# Nanobody variants against the delta subunit of 2-oxoglutarate ferredoxin oxidoreductase

A surface that mixes hydrocarbon side chains with exposed amides poses a double problem, since a binder must cover the former without stranding the latter away from water. The site on the bacterial 2-oxoglutarate ferredoxin oxidoreductase subunit delta was of this kind. Its helices and loops presented leucine, isoleucine, methionine and proline among asparagines and polar backbone groups.

Target sequence: MAKARGRIEVDIDRCKGCGICLNACPLDLLEMDPDTINVKGYQPMRIHSPEKCIGCTNCALMCPDVVITVERL

Starting nanobody (VHH) sequence: DVQLVESGGGLVQAGGSLRLSCAASGFTSDYANMYWGRQAPGKGREWVSGINWDGSTTAYASSVKGRFTISRDNAKNTLYLQMNNLKPEDTALYYCARIDFYDDDDYITYEEHWGQGTQVTVSS

Predicted structure:
């Protein structure tokens, strides 16, 4: 089977920092961004190893604020 | 052979409750997030709720939060959706979905699986 690859984008300003998506990623690629506070005062999520993303959409499907877009490469 | 089979749907009056089940069989992966979606007649599919592989984390669409509760029993390989205070707008075909993760030598990959759905009809 072909190697799965993906990319995510986070709407940083809409992310409320709930951390739910961190527990949805089977590869543990997501973290709360230690370097960023968004305009609403929340610490948003970021992907620390984007090259390892497989495009499975688990993070987007668990996000209650619908701020994650997943692209299959 | 993998299979997802939903049950527990039916006709209920507004304000009532139903519990949906989704029985999973034939899956070899222990790492699967599971989800409920629904599709009303003439409308697109709508995400309803999700739960991660060990059940520690749940999420809900705003339209159902506080009324619906997702849970899973991994020993029985079954996903549940408890639906309380049902409204006519909750009328839809409800289906479960499962995303399995596989570590396959040189590759990490995933597979998506959907059930056929169970009909929920809420009368006013």
């Amino acid at each position: 089977m072909a190697k799965a690859r993906g990319r995510i984008e986070v709407d940083i300003d809409r992310c409320k920092g709930c951390g739910i998506c961190l527990n949805a990623c089977p590869l543990d690629l997501l973290e709360m961004d230690p370097d960023t506070i968004n305009v609403k005062g929340y610490q948003p999520m970021r992907i620390h190893s984007p090259e390892k993303c497989i495009g499975c959409t688990n993070c987007a499907l668990m996000c209650p604020d619908v701020v994650i877009t997943v692209e299959r490469l | 052979d993998v299979q997802l089979v939903e049950s527990g749907g039916g006709l209920v009056q507004a304000g009532g409750s139903l519990r949906l089940s989704c029985a999973a069989s034939g899956f070899t992966s222990d790492y699967a997030n599971m989800y409920w979606g629904r599709q009303a007649p003439g409308k697109g599919r709508e995400w309803v709720s999700g739960i991660n592989w060990d059940g520690s984390t749940t999420a809900y669409a705003s339209s159902v939060k506080g009324r619906f509760t997702i849970s899973r029993d991994n020993a029985k390989n079954t996903l549940y959706l408890q639906m309380n205070n049902l409204k006519p707008e909750d009328t839809a075909l409800y289906y479960c979905a499962r995303i399995d993760f596989y570590d396959d030598d040189d590759y990490i990959t995933y597979e998506e699986h959907w059930g056929q759905g169970t009909q929920v009809t809420v009368s006013s």

All structures and outcomes below were predicted by a model, and none was tested experimentally. Residues are numbered sequentially along each chain, without an antibody numbering scheme. Each round altered the reference, meaning the best design up to that point, and compared the variant with it.

Round 1. Y110P, in the binder's CDR3, was predicted to be harmful. The tyrosine had lain against target loop residues I54, G55 and C56 and hydrogen-bonded to the G55 backbone. With proline, the model could not place the binder reliably. Proline lacks both the reach and the hydroxyl of tyrosine, and it may also have restricted the shape of CDR3.

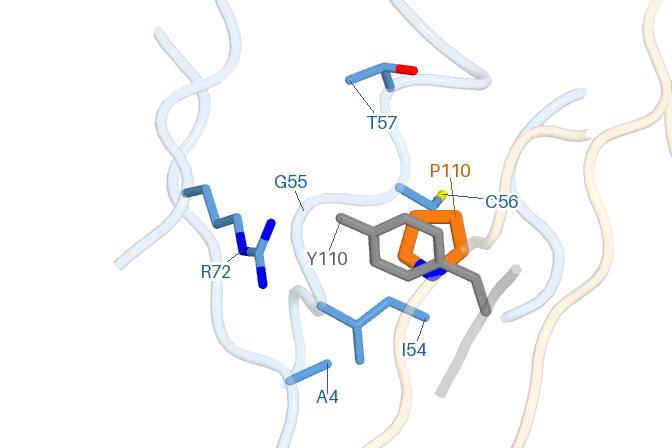
Y110P overlaid on the reference pose near target I54, G55 and C56, with the old side chain in gray, the new one in orange and target residues in blue. Each close-up shows one of several predicted models, with close polar atoms joined by dashes; the text follows the consensus of the predictions, so the two can differ.

Round 2. With T57G in CDR2, the nanobody was less likely to bind, by the model. Binder T57 had touched target helix residues I20, N23 and M62 and formed a hydrogen bond to N23. Glycine has no side chain to do either job, which may explain why no dependable complex emerged.

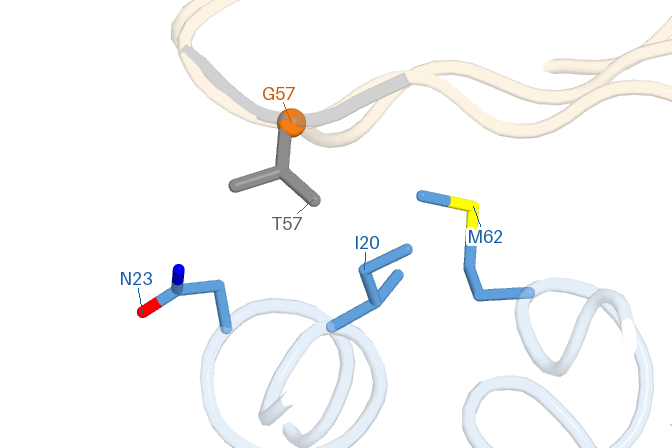
T57G overlaid on the reference pose, beside target I20, N23 and M62.

Round 3. The model also judged W53A, in CDR2, harmful. The tryptophan had only grazed target N23, yet the alanine variant had no well-defined binding position. The contacts did not explain this result, although the large ring may have supported the binder's own loop.

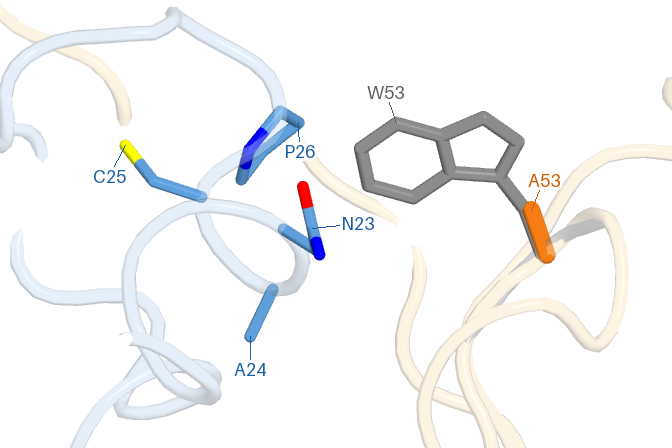
W53A on the reference pose, with target N23, A24, C25 and P26.

Round 4. N33S, in CDR1, was predicted to be harmless but no improvement, and it was not retained. Binder N33 had rested on target N58 and hydrogen-bonded to both N58 and the A24 backbone. Serine kept only the bond to N58. Elsewhere, binder Y31 and I108 gained contact with target P26, while binder T57 lost its hold on target N23. These gains and losses may have offset one another.

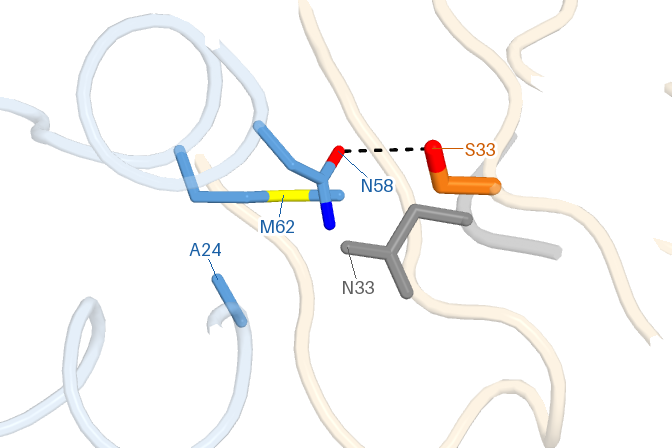
N33S with target A24, N58 and M62.

Round 5. N33S+G50K left the nanobody less likely to bind, by the model. Binder G50, in CDR2, had made only marginal contact with target M62, and the double variant could not be positioned with confidence. Because N33S alone had been neutral, the lysine was the probable cause. A long, charged side chain would be expected to fit poorly where glycine had sat close to a methionine.

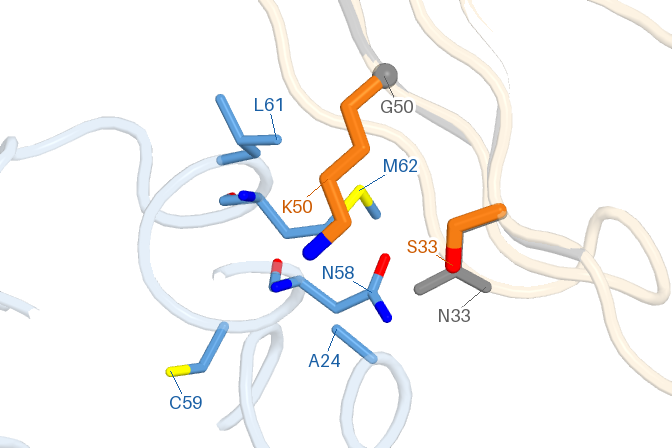
N33S+G50K on the reference pose, near target A24, N58, L61 and M62.

Round 6. The CDR3 change I99L was predicted to be harmful. Isoleucine had rested against target N58, whereas the leucine variant gave an uncertain arrangement. The two side chains are alike in size and hydrophobicity, so the position of the branch probably mattered, either for the fit against the target or for the conformation of the loop.

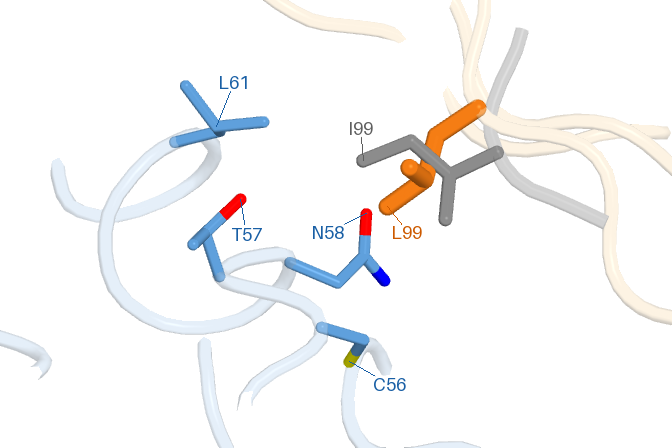
I99L beside target C56, T57, N58 and L61.

Round 7. T57F lowered the modelled likelihood of binding. Phenylalanine could not reproduce the threonine's hydrogen bond to target N23, and it brought a much larger group to the space beside target I20 and M62. No reliable complex was obtained. Together with the glycine result, this suggested a need for a small side chain able to pack and hydrogen-bond at once.

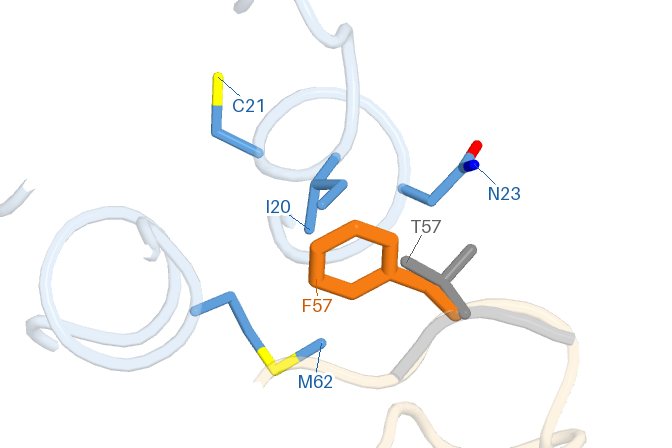
T57F overlaid on the reference pose, with target I20, C21, N23 and M62.

Round 8. For Y35F, in CDR1, the predicted effect was harmful. Binder Y35 had covered target L61 and M62 and hydrogen-bonded to target N58. Removing only its hydroxyl left the binder's placement in doubt. One reading was that a bulky ring at this position needed a polar tip to sit well beside the asparagine.

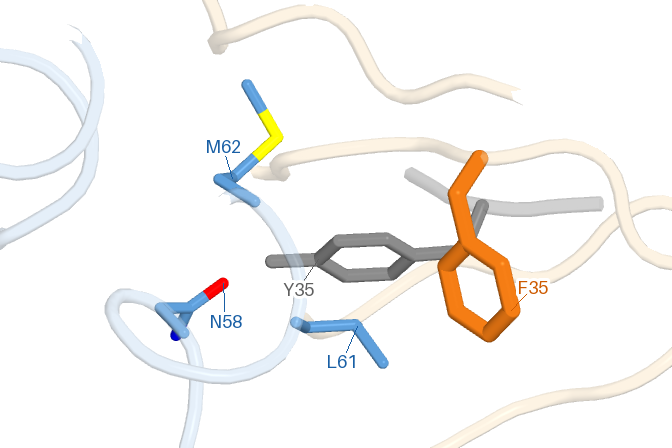
Y35F facing target N58, L61 and M62.

Round 9. The T57F+Y110L variant was less likely to bind, by the model. It lacked the hydroxyls through which the reference had engaged target N23 and the G55 backbone, and its position on the target was unresolved. T57F had already been harmful alone, so the leucine's contribution could not be separated.

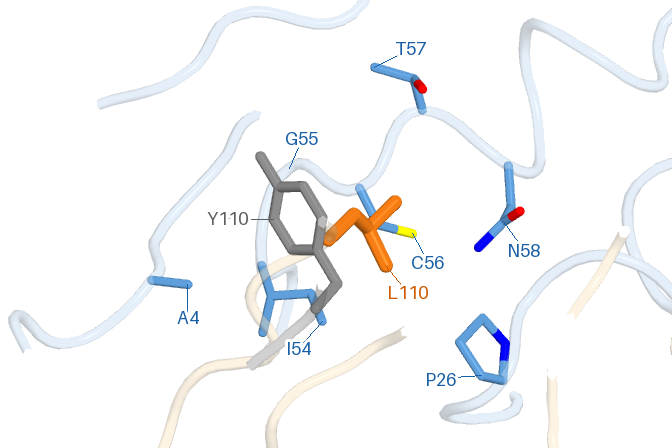
Y110L on the reference pose, near target I54, G55 and C56.

Round 10. Y110K was predicted to be harmful, and the starting design remained the reference. The tyrosine's contacts with target I54, G55 and C56 gave way to an interface the model could not define. Lysine is long and can donate hydrogen bonds, but its flexible, charged chain was probably a poor substitute for a flat ring against this loop.

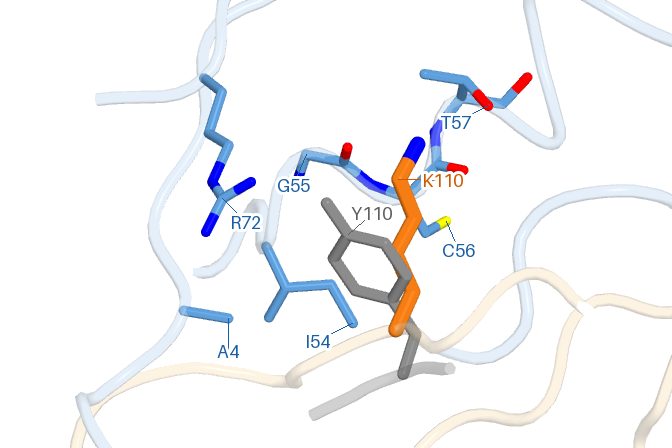
Y110K overlaid on the reference pose, beside target I54, G55, C56 and R72.

Round 11. I108Y, in CDR3, made the nanobody far more likely to bind, by the model, and this variant became the reference. Tyrosine met the same target residues as isoleucine had, L27 and I54, while binder framework residue W47 lost its packing against target L61. The contact partners alone therefore did not account for so large a gain. The broader ring may have covered the hydrophobic patch more fully or steadied CDR3.

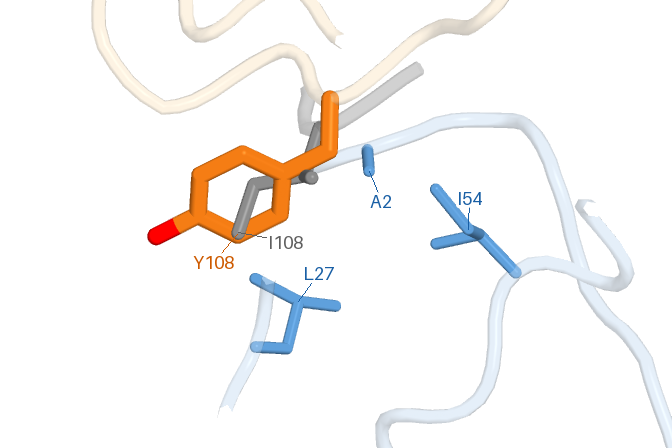
I108Y with target A2, L27 and I54.

Round 12. Y108D was predicted to be very harmful. The ring that had lain on target L27 and I54 was replaced by a short carboxylate side chain, and the model no longer settled on a complex. Aspartate offers little nonpolar surface and is costly to remove from water. The results at this position were consistent with a preference for a large, uncharged group.

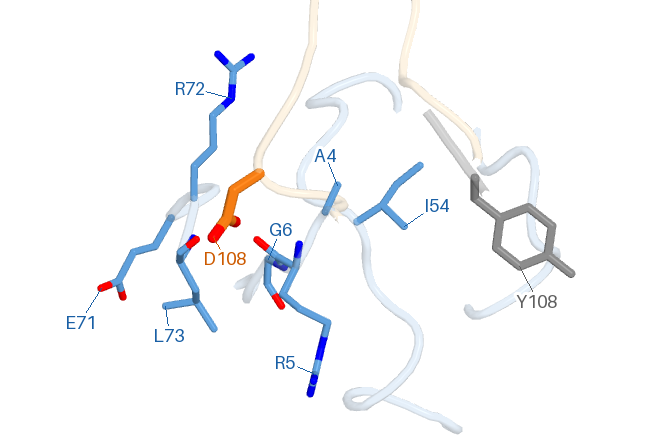
Y108D on the reference pose, with target residues including A4, R5, I54 and R72.

Round 13. With T57M, binding became far less likely, by the model. In the current reference, binder T57 touched target I20 and N23 and still hydrogen-bonded to N23. The methionine variant had no trustworthy placement. A flexible hydrophobic chain thus failed to replace threonine, as a rigid ring had, which again pointed to small size and a hydroxyl.

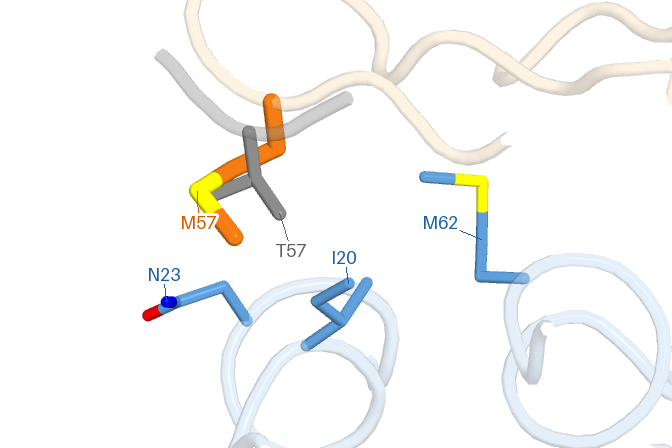
T57M beside target I20, N23 and M62.

Round 14. Y35T+D106E was predicted to be harmless, with no clear benefit, and was not carried forward. Binder T35 kept contact with target L61 but gave up the tyrosine's contact with M62 and its bond to N58. Binder position 106, in CDR3, had no consistent target partner before or after. Elsewhere, binder N33, A59 and I99 gained contacts with target M62, P64 and T57, respectively, while binder N52 lost its bond to the target N23 backbone. The added packing may have compensated for the missing ring and hydroxyl.

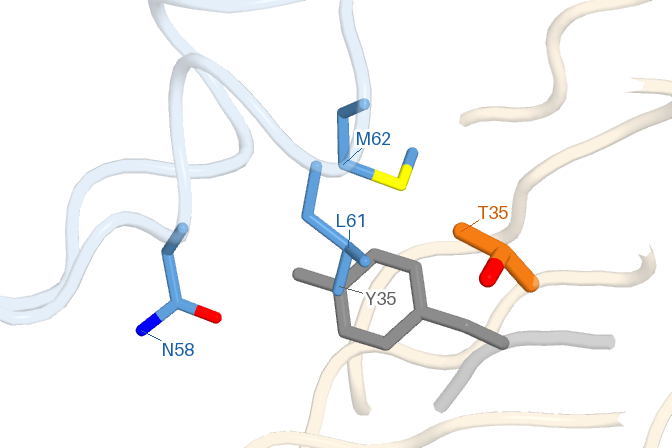
Y35T facing target N58, L61 and M62.

Round 15. The CDR2 change N52T was predicted to be helpful and joined I108Y in the reference. Asparagine had hydrogen-bonded to the backbone of target N23, whereas threonine packed against that residue. Binder A59 also gained contact with target M62. A compact, branched side chain may have seated CDR2 more snugly against the helices, outweighing the lost hydrogen bond.

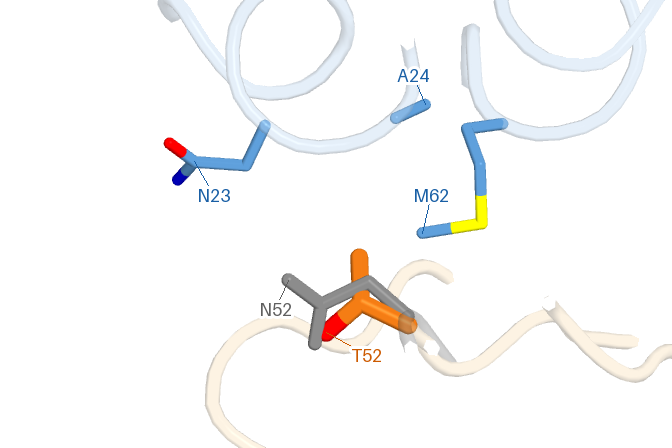
N52T with target N23, A24 and M62.

Round 16. The model found Y110V very harmful. In this reference, binder Y110 lay across target I54, G55, C56 and R72, with hydrogen bonds to R72 and the G55 backbone. Valine retained only the packing with I54 and C56. Binder Y31 also lost its bond to the target C25 backbone, although binder Y35 gained one to the target N58 backbone. As with the other replacements here, the tyrosine's combination of ring, reach and hydroxyl appeared hard to match.

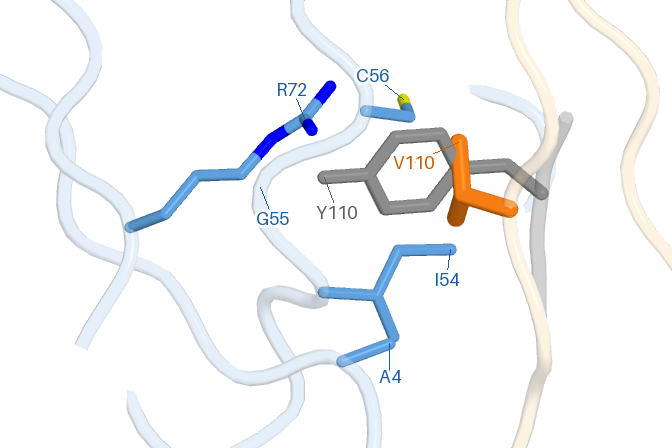
Y110V beside target I54, G55, C56 and R72.

Round 17. T52Y+Y107R gave a design far less likely to bind, by the model. Binder T52 had touched only target N23, while Y52 reached N23, A24 and M62 and bonded to the I20 and A24 backbones. In CDR3, the contact of Y107 with target K3 was replaced by packing and a backbone hydrogen bond between R107 and target M1. However, binder Y31 lost its contacts with target C25 and P26, and binder N33 stopped packing against target N58. The new contacts may have come at the expense of CDR1, but neither change could be blamed individually.

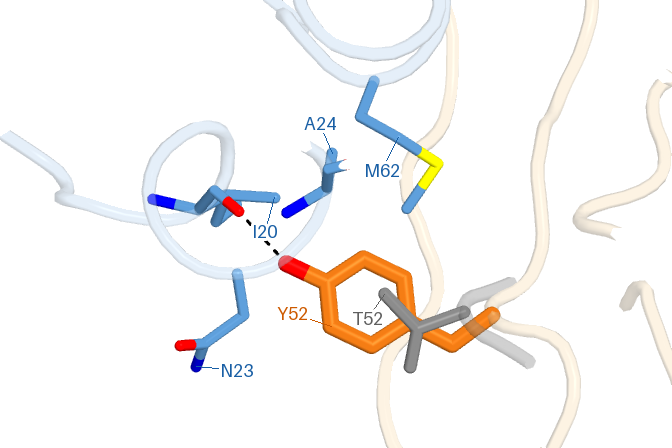
T52Y among target I20, N23, A24 and M62.

Round 18. Y31N, in CDR1, was predicted to be harmful. The tyrosine had rested on target P26 and hydrogen-bonded to the C25 backbone, whereas asparagine only brushed P26. Aromatic rings commonly pack well against proline, and the shorter amide probably could neither cover that residue nor reach the backbone beside it.

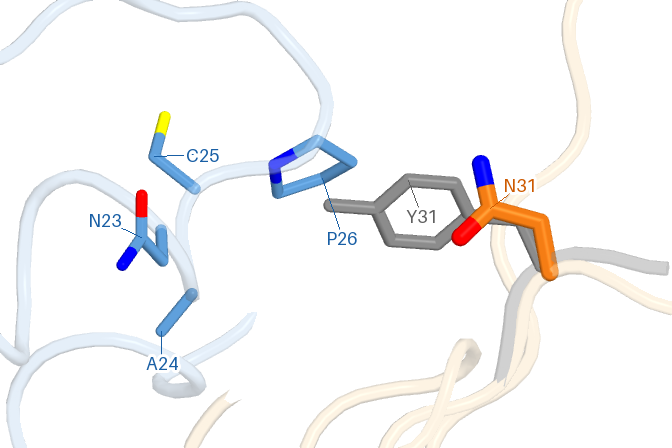
Y31N with target N23, A24, C25 and P26.

Round 19. Y35I+D106S made the nanobody more likely to bind, by the model, and both changes were kept. Binder I35 touched target L61 without the tyrosine's contacts to N58 and M62, and position 106 still had no lasting target contact. Binder Y31 gained a bond to the target A24 backbone, and binder N33 shifted its packing from target N58 to A24 and M62. Binder A59 and I99 lost contact with target M62 and C56, respectively. As in round 14, a smaller branched residue may have let CDR1 settle differently, although no variant isolated either change.

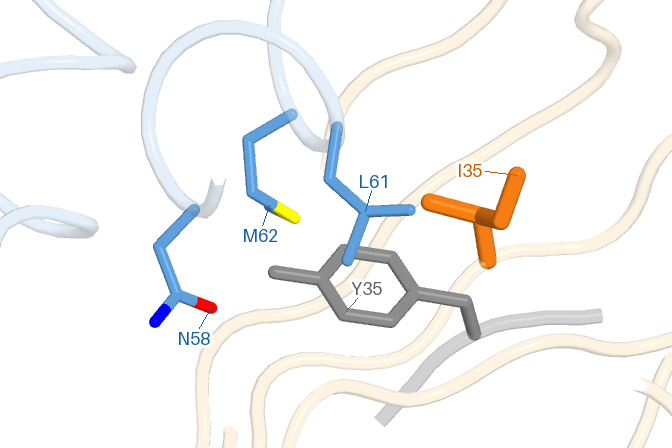
Y35I facing target N58, L61 and M62.

The best design overall came from round 19 and carried Y35I+N52T+D106S+I108Y. By the model, it was far more likely to bind than the starting nanobody, and its interface was predicted with confidence.

Final sequence: DVQLVESGGGLVQAGGSLRLSCAASGFTSDYANMIWGRQAPGKGREWVSGITWDGSTTAYASSVKGRFTISRDNAKNTLYLQMNNLKPEDTALYYCARIDFYDDDSYYTYEEHWGQGTQVTVSS

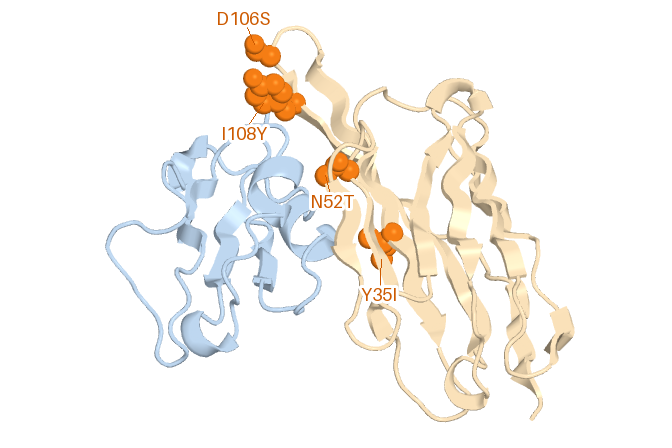
The whole final complex, with the target in pale blue, the binder in pale orange and the side chains that differ from the start as orange spheres.

Taken together, the predictions favored aromatic side chains against the target's loops. Binder Y110 spanned target I54 to C56 and hydrogen-bonded to G55 and R72, binder Y108 covered target L27, and binder Y31 lay on target P26 while bonding to the adjacent backbone. Binder F101 also packed in this region, and binder W47 and A59 met target P64, but these residues were never varied.

Against the target's helices, the predictions favored compact side chains. These were threonines at binder positions 52 and 57 beside target N23, isoleucine at position 99, and a small hydrogen-bonding residue, asparagine or serine, at position 33 facing target N58. Isoleucine at binder position 35, against target L61, was favored in combination with S106.

The predictions argued against replacing binder Y110, Y31 or W53, placing aspartate at position 108, or putting glycine or a large hydrophobe at position 57. They also disfavored leucine at 99, phenylalanine at 35 and, probably, lysine at 50. Across the site, the model appeared to reward a side chain's fit to its surroundings more than the simple addition of contacts.